Changing a nanobody's interface with chicken Thy-1

Target, Thy-1 membrane glycoprotein of Gallus gallus: QMIRDLSACLLGQSLRVDCRYENKTSNPLTYEFSLTRQQKHIIQSTISVSENVYRNRANVTMHKNLVCLYLHSFTTSDEGVYMCELKATNDYTGNQIKNITVIKDKLEKC

Starting nanobody: QVQLVETGGGLVQPGGSLRLSCTASGFTVRRYATTWYRQAPGKQRELVAVIYPNTDLTNYTDSVRGRFTISRDNTKNMVYLQMNSLKPEDTAVYYCNVPAYNSWGQGTQVTVSS

Structure prediction before any mutation:
């Protein structure tokens, strides 16, 4: 898999993070969205346990070539470095990871 | 309490069909990825099929593509695995899993044998 772009915008009171990718195989895709401030917090993932505080505030929508994270009730306490990690199952050539720093006052509206 | 329960396993002849069910309680299954895994004796668990959150997008490992179908019934809070054209190499314990909750069922045995 190849991540082409990671972007963020503000949709109402929600943060939207778009992880655009190209498929290199037909194998099932795993994803992980995390937020790092002082430590890493898993928001939503197909491979790891989501933290309680994010589990009910977050939704992921999986599309062809795009996986979107929506983090609802976004506030300045949710600012930090957001990461999208993608991996095809049984693909040993490596993971694709991209980061974006999210600061509420710097976000464009979706 | 978050819980997943698999049902529908059994003994079937090669070429036969089974439908596995995964009943979820304590959360809304539509909002999270649900994955079927299988584990044959002496082997590691392997991913079989995934249904992604909020859409009907699905995917499969190559060995089952075209034979297995994962689906979701949001009104019953259930996920299914329809298994057709079964082969002896499909023999395994099948588990449904929702990683966001670290939730696994107890598994259901599928045995494909003459």
């Amino acid at each position: 898999q190849m991540i082409r772009d990671l972007s963020a915008c503000l949709l109402g009171q929600s943060l939207r993070v778009d992880c655009r990718y190209e498929n290199k195989t037909s194998n099932p895709l795993t994803y992980e969205f995390s937020l790092t401030r002082q430590q890493k917090h898993i928001i939503q993932s197909t491979i790891s346990v989501s933290e309680n505080v994010y589990r009910n505030r977050a939704n992921v929508t999986m599309h062809k070539n795009l996986v979107c994270l929506y983090l609802h009730s976004f506030t300045t306490s949710d600012e930090g470095v957001y990461m999208c990690e993608l991996k095809a199952t049984n693909d040993y050539t490596g993971n694709q990871i991209k980061n974006i720093t999210v600061i509420k006052d710097k976000l464009e509206k979706c | 309490q978050v819980q997943l329960v698999e049902t529908g396993g059994g003994l079937v002849q090669p070429g036969g069909s089974l439908r596995l069910s995964c009943t979820a309680s304590g959360f809304t299954v539509r909002r999270y990825a649900t994955t079927w895994y299988r584990q044959a004796p002496g082997k590691q668990r392997e991913l079989v099929a995934v249904i992604y959150p909020n859409t009907d997008l699905t995917n499969y490992t190559d060995s089952v593509r075209g034979r297995f179908t994962i689906s979701r019934d949001n009104t019953k809070n259930m996920v299914y695995l329809q298994m057709n054209s079964l082969k002896p190499e499909d023999t395994a314990v099948y588990y449904c899993n929702v990683p966001a909750y670290n939730s696994w069922g107890q598994g259901t045995q599928v045995t494909v044998s003459s």

The site is built mainly from strands and loops. The binder's CDR1 meets target Q44 and R55 to N59, CDR2 reaches S26 to Y31 and V60 to H63, and CDR3 lies along T46 to S50 and R55. Numbering is sequential along each chain, without an antibody scheme. All structures and binding effects here are computed, not measured. Each candidate changes the best binder so far, called the parent.

1. Under N54->G/Y101->H, the interface is predicted to become stronger. Binder G54 gives up asparagine's hydrogen bond to the target V60 backbone, but neighbouring P53 gains a backbone bond with target M62, and binder Y52 and T55 add packing. Glycine's flexibility may let CDR2 settle closer. Binder H101 rests on target R55 as tyrosine did. The pair carries forward as the new parent.

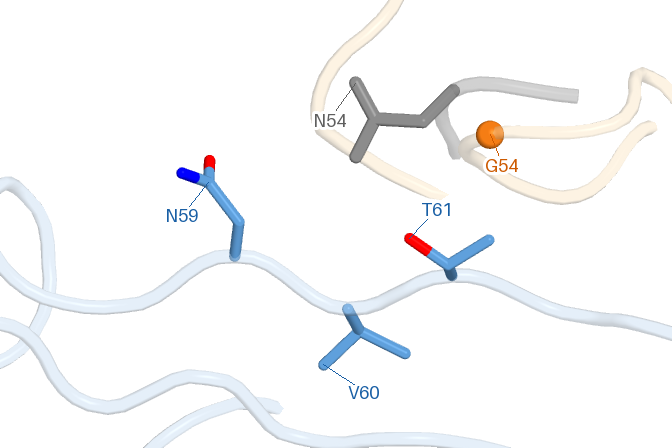
N54->G beside target N59, V60 and T61, with old side chains gray, new ones orange and target residues blue. These views use one predicted model apiece and draw its polar contacts as dashes; a bond that most other predictions lack is treated as absent in the text.

2. Applied to the parent, Y52->V/T55->Y is predicted to disfavor binding strongly. No reliable complex emerges. In the parent, binder Y52 bonds to the target L29 backbone and lies against L29, Y31 and M62, while T55 bonds to the M62 backbone. Valine lacks tyrosine's reach, and a ring at 55 may crowd the strand.

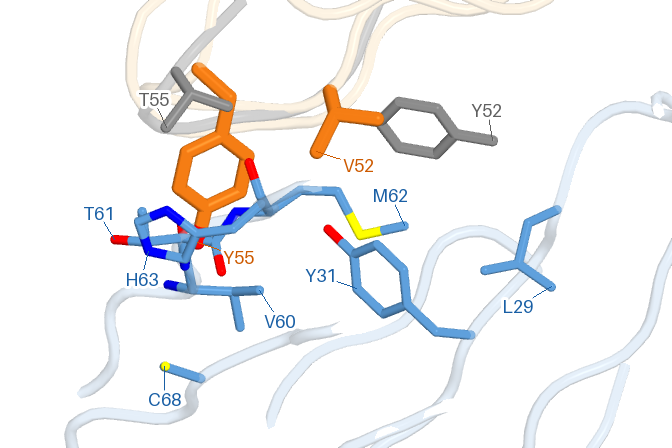
Y52->V/T55->Y laid onto the parent's pose, near target L29, Y31, M62 and H63.

3. The R31->K/A100->G variant should bind less tightly than the parent, by prediction. Binder R31 hydrogen-bonds to target N59 and the backbones of R55 and A58; lysine keeps the charge but only grazes them, probably for want of arginine's branched donor group. Binder G100 loses the backbone bond with target S50, and packing on T46, I47 and V49 thins.

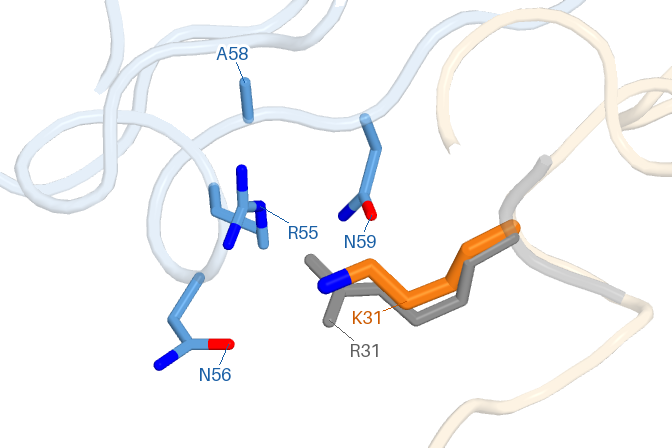
R31->K near target R55, N56, A58 and N59.

4. The computed binding call for Y52->S/A100->G is a large loss. The binder has no dependable placement. Serine retains a hydroxyl but is probably too short to reach target L29 or cover Y31. G100 recurs from candidate 3, so the blame may be shared.

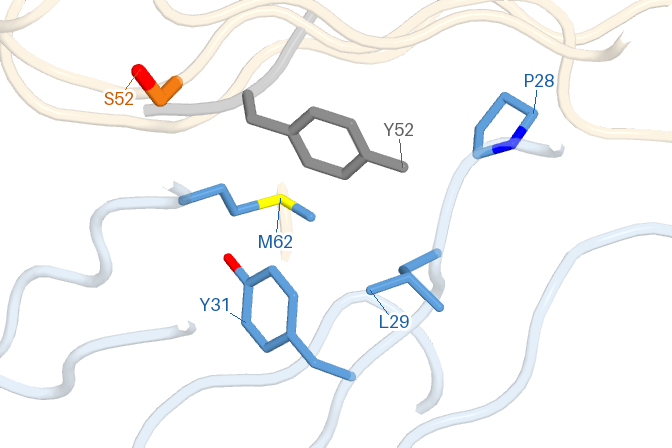
Y52->S near target P28, L29, Y31 and M62.

5. Predicted affinity after R31->M/N59->F stands far below the parent's. The pose is uncertain. Methionine cannot supply binder R31's hydrogen bonds, and phenylalanine cannot replace those from binder N59 to the backbones of target S26 and N27.

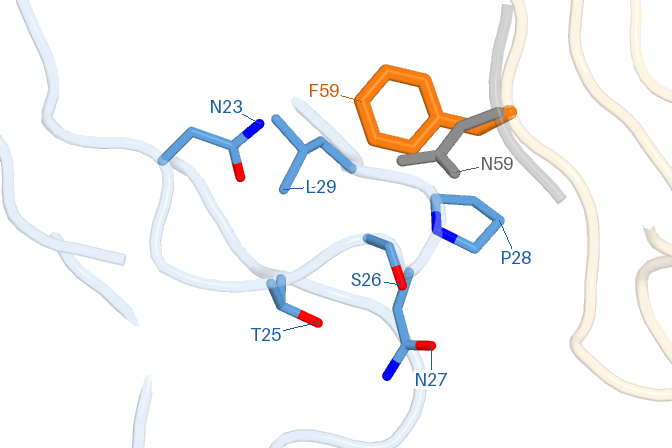
N59->F beside target S26, N27, P28 and L29.

6. T55->N/L57->R has a strongly negative predicted binding outlook. The model finds no settled arrangement. Binder T55 and L57 both lie against target H63 in the parent. The changes remove those nonpolar surfaces and may bring a positive charge near target K64.

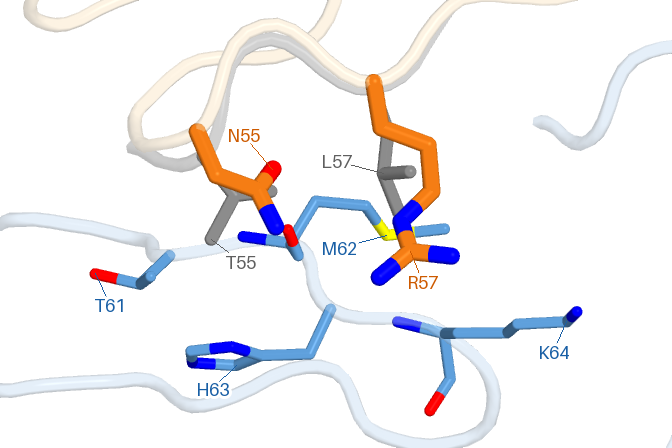
T55->N/L57->R laid onto the parent's pose, near target T61 to K64.

7. Under T55->N/H101->Y, the modelled interface becomes weaker. Binder N55 hydrogen-bonds to target H63 but gives up threonine's packing and its bond to the M62 backbone, apparently a poor trade. Binder P53 also leaves target Y31. Restored Y101 still rests on target R55, though it too may contribute to the decline.

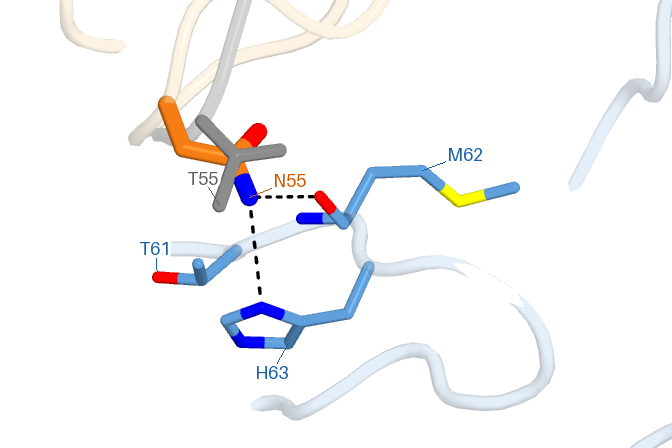
T55->N beside target T61, M62 and H63.

8. Y32->D/Y52->K is expected to disfavor binding heavily. No credible pose results. Binder Y32 normally lies against target Q44 and bonds to the R55 backbone. Shrinking it to aspartate, while putting a charge beside target L29 and M62, probably strips away useful aromatic surface at both positions.

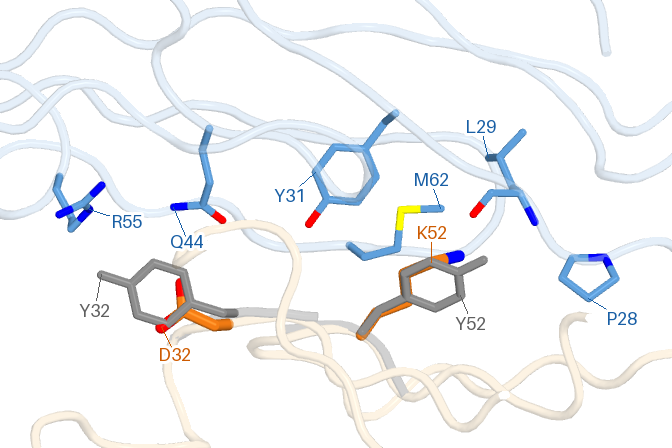
Y32->D/Y52->K laid onto the parent's pose, near target L29, Y31, Q44, R55 and M62.

9. The T55->W/L57->M variant is predicted to bind less tightly than the parent. Binder M57 extends leucine's contact with target H63 to M62 and K64. W55, for all its size, only brushes M62 and H63 and loses the backbone bond, which suggests that compact threonine fits this strand better.

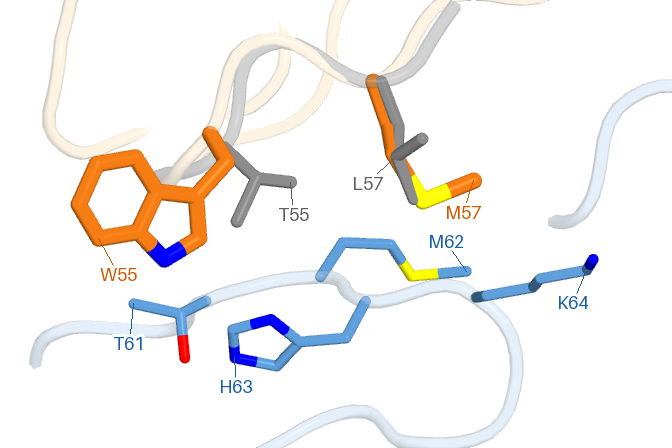
T55->W/L57->M beside target T61 to K64.

10. The modelled binding call for P53->V/G54->M is a large loss. The complex is poorly defined. In the parent, binder P53 sits against target Y31 and V60. Replacing both rigid proline and flexible glycine may reshape the turn that bonds to target M62.

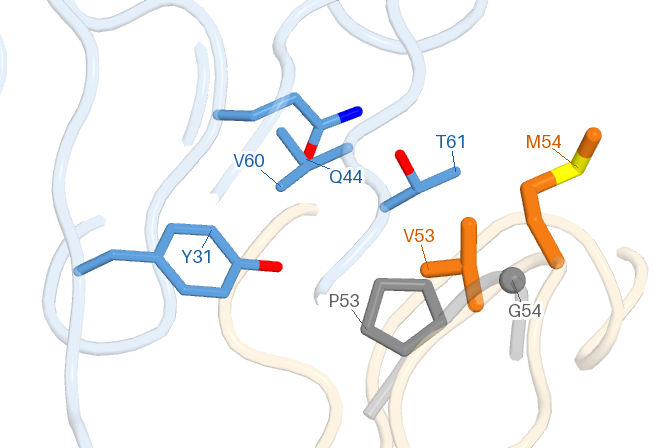
P53->V/G54->M near target Y31, Q44, V60 and T61.

11. Expected affinity after Y52->R/N59->Y falls far below the parent's. No placement is convincing. Arginine has length, but its charge seems ill suited to the patch around target L29, Y31 and M62. Tyrosine also removes the small amide that bonds to the target S26 loop.

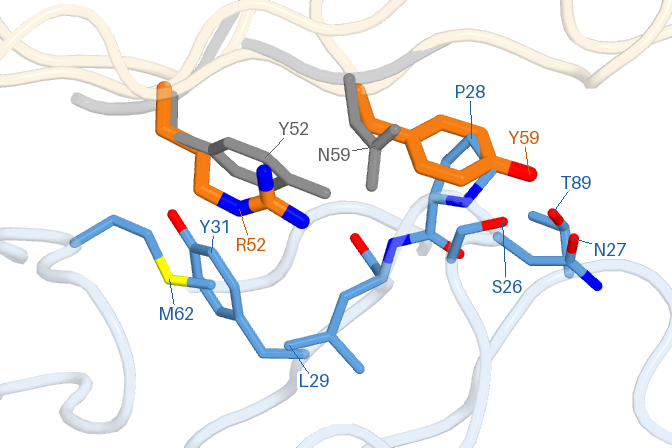
Y52->R/N59->Y laid onto the parent's pose, near target S26 to L29, Y31 and M62.

12. For Y32->W/Y52->W, the computed binding outlook is strongly negative. The pose is unresolved even though both binder positions stay aromatic. Tryptophan is bulkier and lacks tyrosine's hydroxyl, so it may miss the backbone bonds to target R55 and L29.

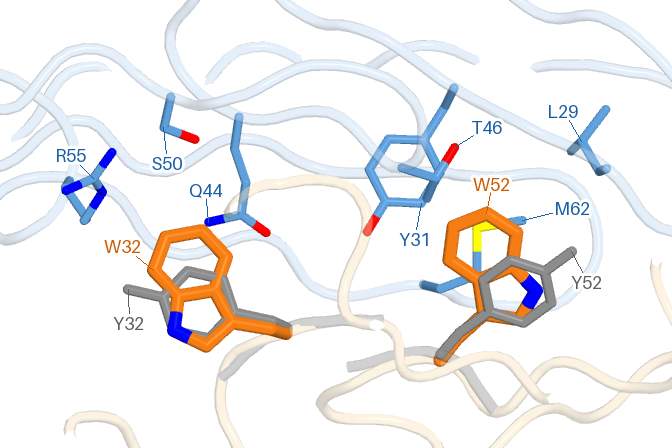
Y32->W/Y52->W laid onto the parent's pose, near target L29, Y31, Q44, R55 and M62.

13. Under L57->P/A100->S, the interface is predicted to weaken. Binder S100 keeps the backbone bond with target S50 and adds bonds involving Q44, S45, S50 and R55. However, binder P57 trades target H63 for M62, and binder A33 and P53 lose packing on target T46 and Y31. Proline may distort CDR2 enough to outweigh the new bonds.

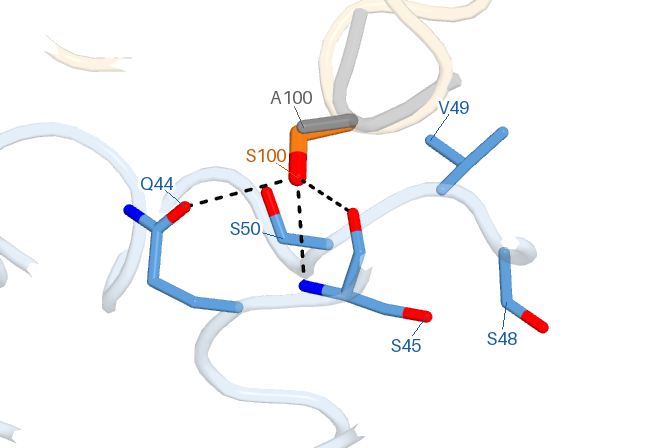
A100->S near target Q44, S45 and S48 to S50.

14. Applied to the parent, R31->N/L57->F sharply disfavors predicted binding. No trustworthy pose remains. Asparagine can donate hydrogen bonds but is probably too short to span target R55, A58 and N59. The effect of the larger ring near target H63 cannot be separated out.

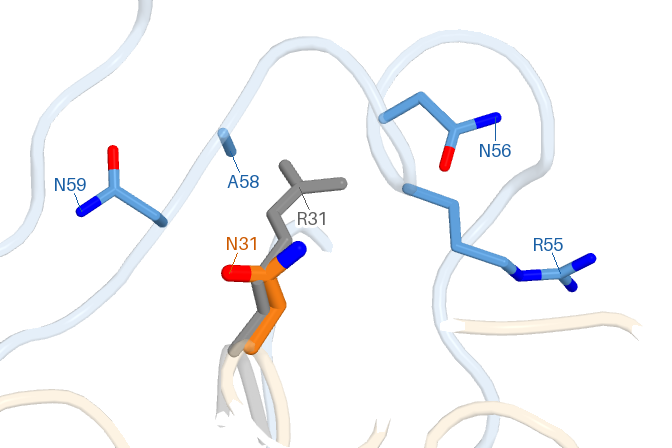
R31->N near target R55, N56, A58 and N59.

15. The Y52->K/A100->Y variant is expected to bind far less tightly than the parent. Its position on the target is uncertain. Lysine again removes binder Y52's ring and hydroxyl, while tyrosine at 100 may be too large for the space beside target S50.

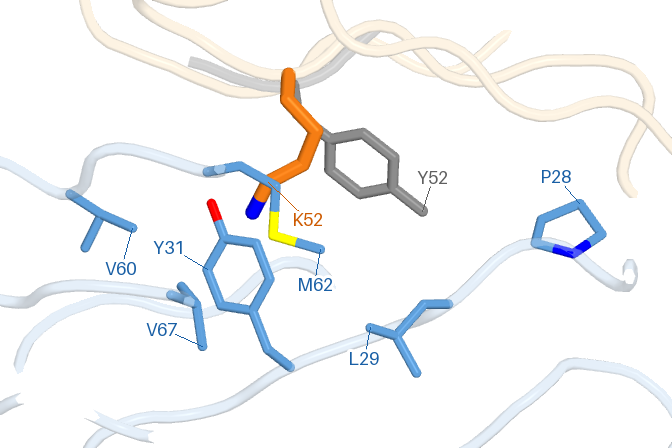
Y52->K laid onto the parent's pose, near target P28, L29, Y31 and M62.

16. The predicted binding call for T55->M/P99->K is a large loss. The model cannot place the binder reliably. Methionine removes binder T55's hydroxyl. Lysine replaces the compact proline lying on target T46 and I47, probably loosening CDR3 and putting charge against nonpolar surface.

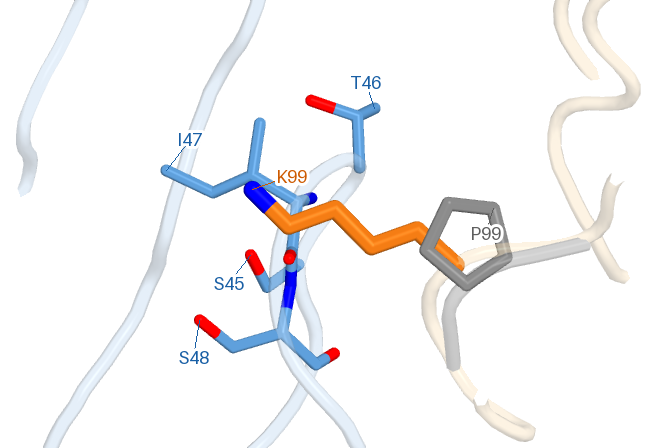
P99->K laid onto the parent's pose, near target S45 to S48.

17. Computed affinity after L57->M/N59->Y stands far below the parent's. Binder M57 touches target M62 to K64, as in candidate 9. Y59 spreads over target S26 to L29 and bonds to N23, but loses the bonds to the S26 and N27 backbones. Those may matter more than broad packing, though the contacts alone do not explain so large a drop.

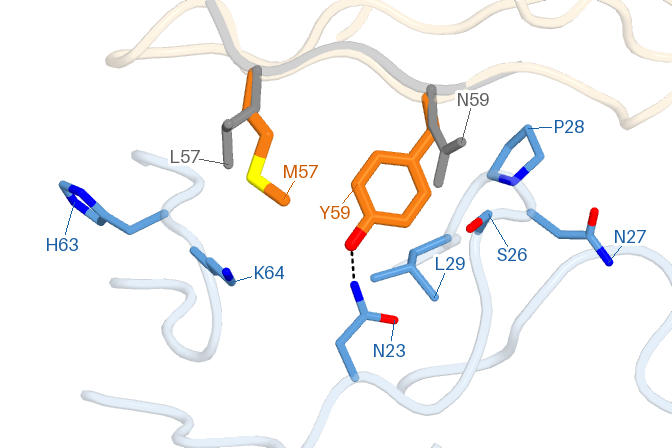
L57->M/N59->Y near target N23, S26 to L29, H63 and K64.

18. A100->S/H101->I has a positive predicted binding outlook. Binder S100 adds hydrogen bonds to target Q44 and S50 while keeping the backbone pairing, and I101 takes over the packing on target R55. Binder Y32 loses its bond to the R55 backbone, and A33 leaves target T46. A small hydroxyl plausibly suits this polar spot, but S100 also appears in candidate 13, so it cannot take sole credit. Both changes are kept.

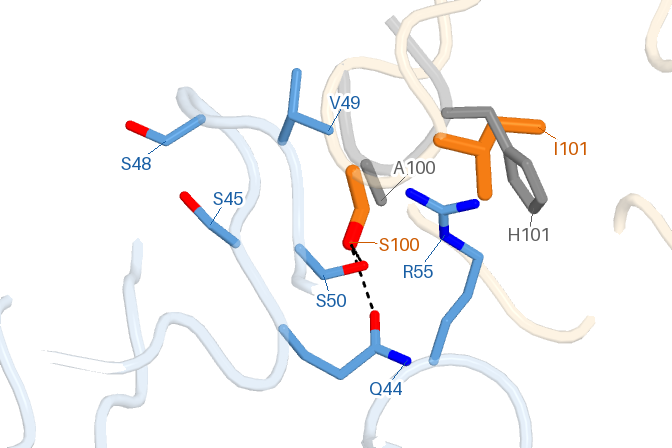
A100->S/H101->I near target Q44, S45, S48 to S50 and R55.

Candidate 18 is the overall best, carrying N54->G/A100->S/Y101->I relative to the start. Its predicted binding is far better than the starting design's, with moderate confidence in the modelled interface.

Final nanobody: QVQLVETGGGLVQPGGSLRLSCTASGFTVRRYATTWYRQAPGKQRELVAVIYPGTDLTNYTDSVRGRFTISRDNTKNMVYLQMNSLKPEDTAVYYCNVPSINSWGQGTQVTVSS

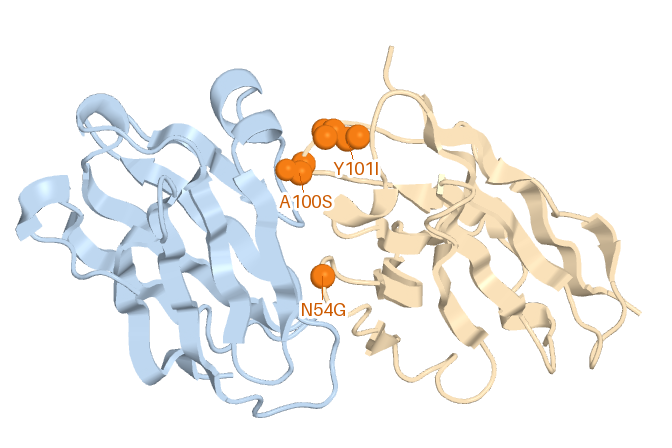
The whole final complex, with the target pale blue, the binder pale orange and side chains that differ from the start as orange spheres.

The predictions favor a binder that hydrogen-bonds to this target's exposed backbone and packs closely alongside. Because changes come in pairs, each positional preference is an inference. Binder 31 favors arginine, reaching target R55, A58 and N59, with tyrosine at 32 against Q44 and R55. Binder 52 favors tyrosine, bonding to target L29 and covering Y31 and M62; every candidate replacing it loses a dependable pose. Proline, glycine and threonine at binder 53 to 55 suit the target strand from V60 to H63, with leucine retained at 57. Asparagine at binder 59 suits the target S26 loop.

In CDR3, the predictions favor proline at 99 against target T46 and I47, serine at 100 beside Q44 and S50, and isoleucine at 101 against R55. They argue against charge at binder 52 or 99, bulky side chains at 54, 55, 59 or 100, and trading backbone hydrogen bonds for extra surface contact.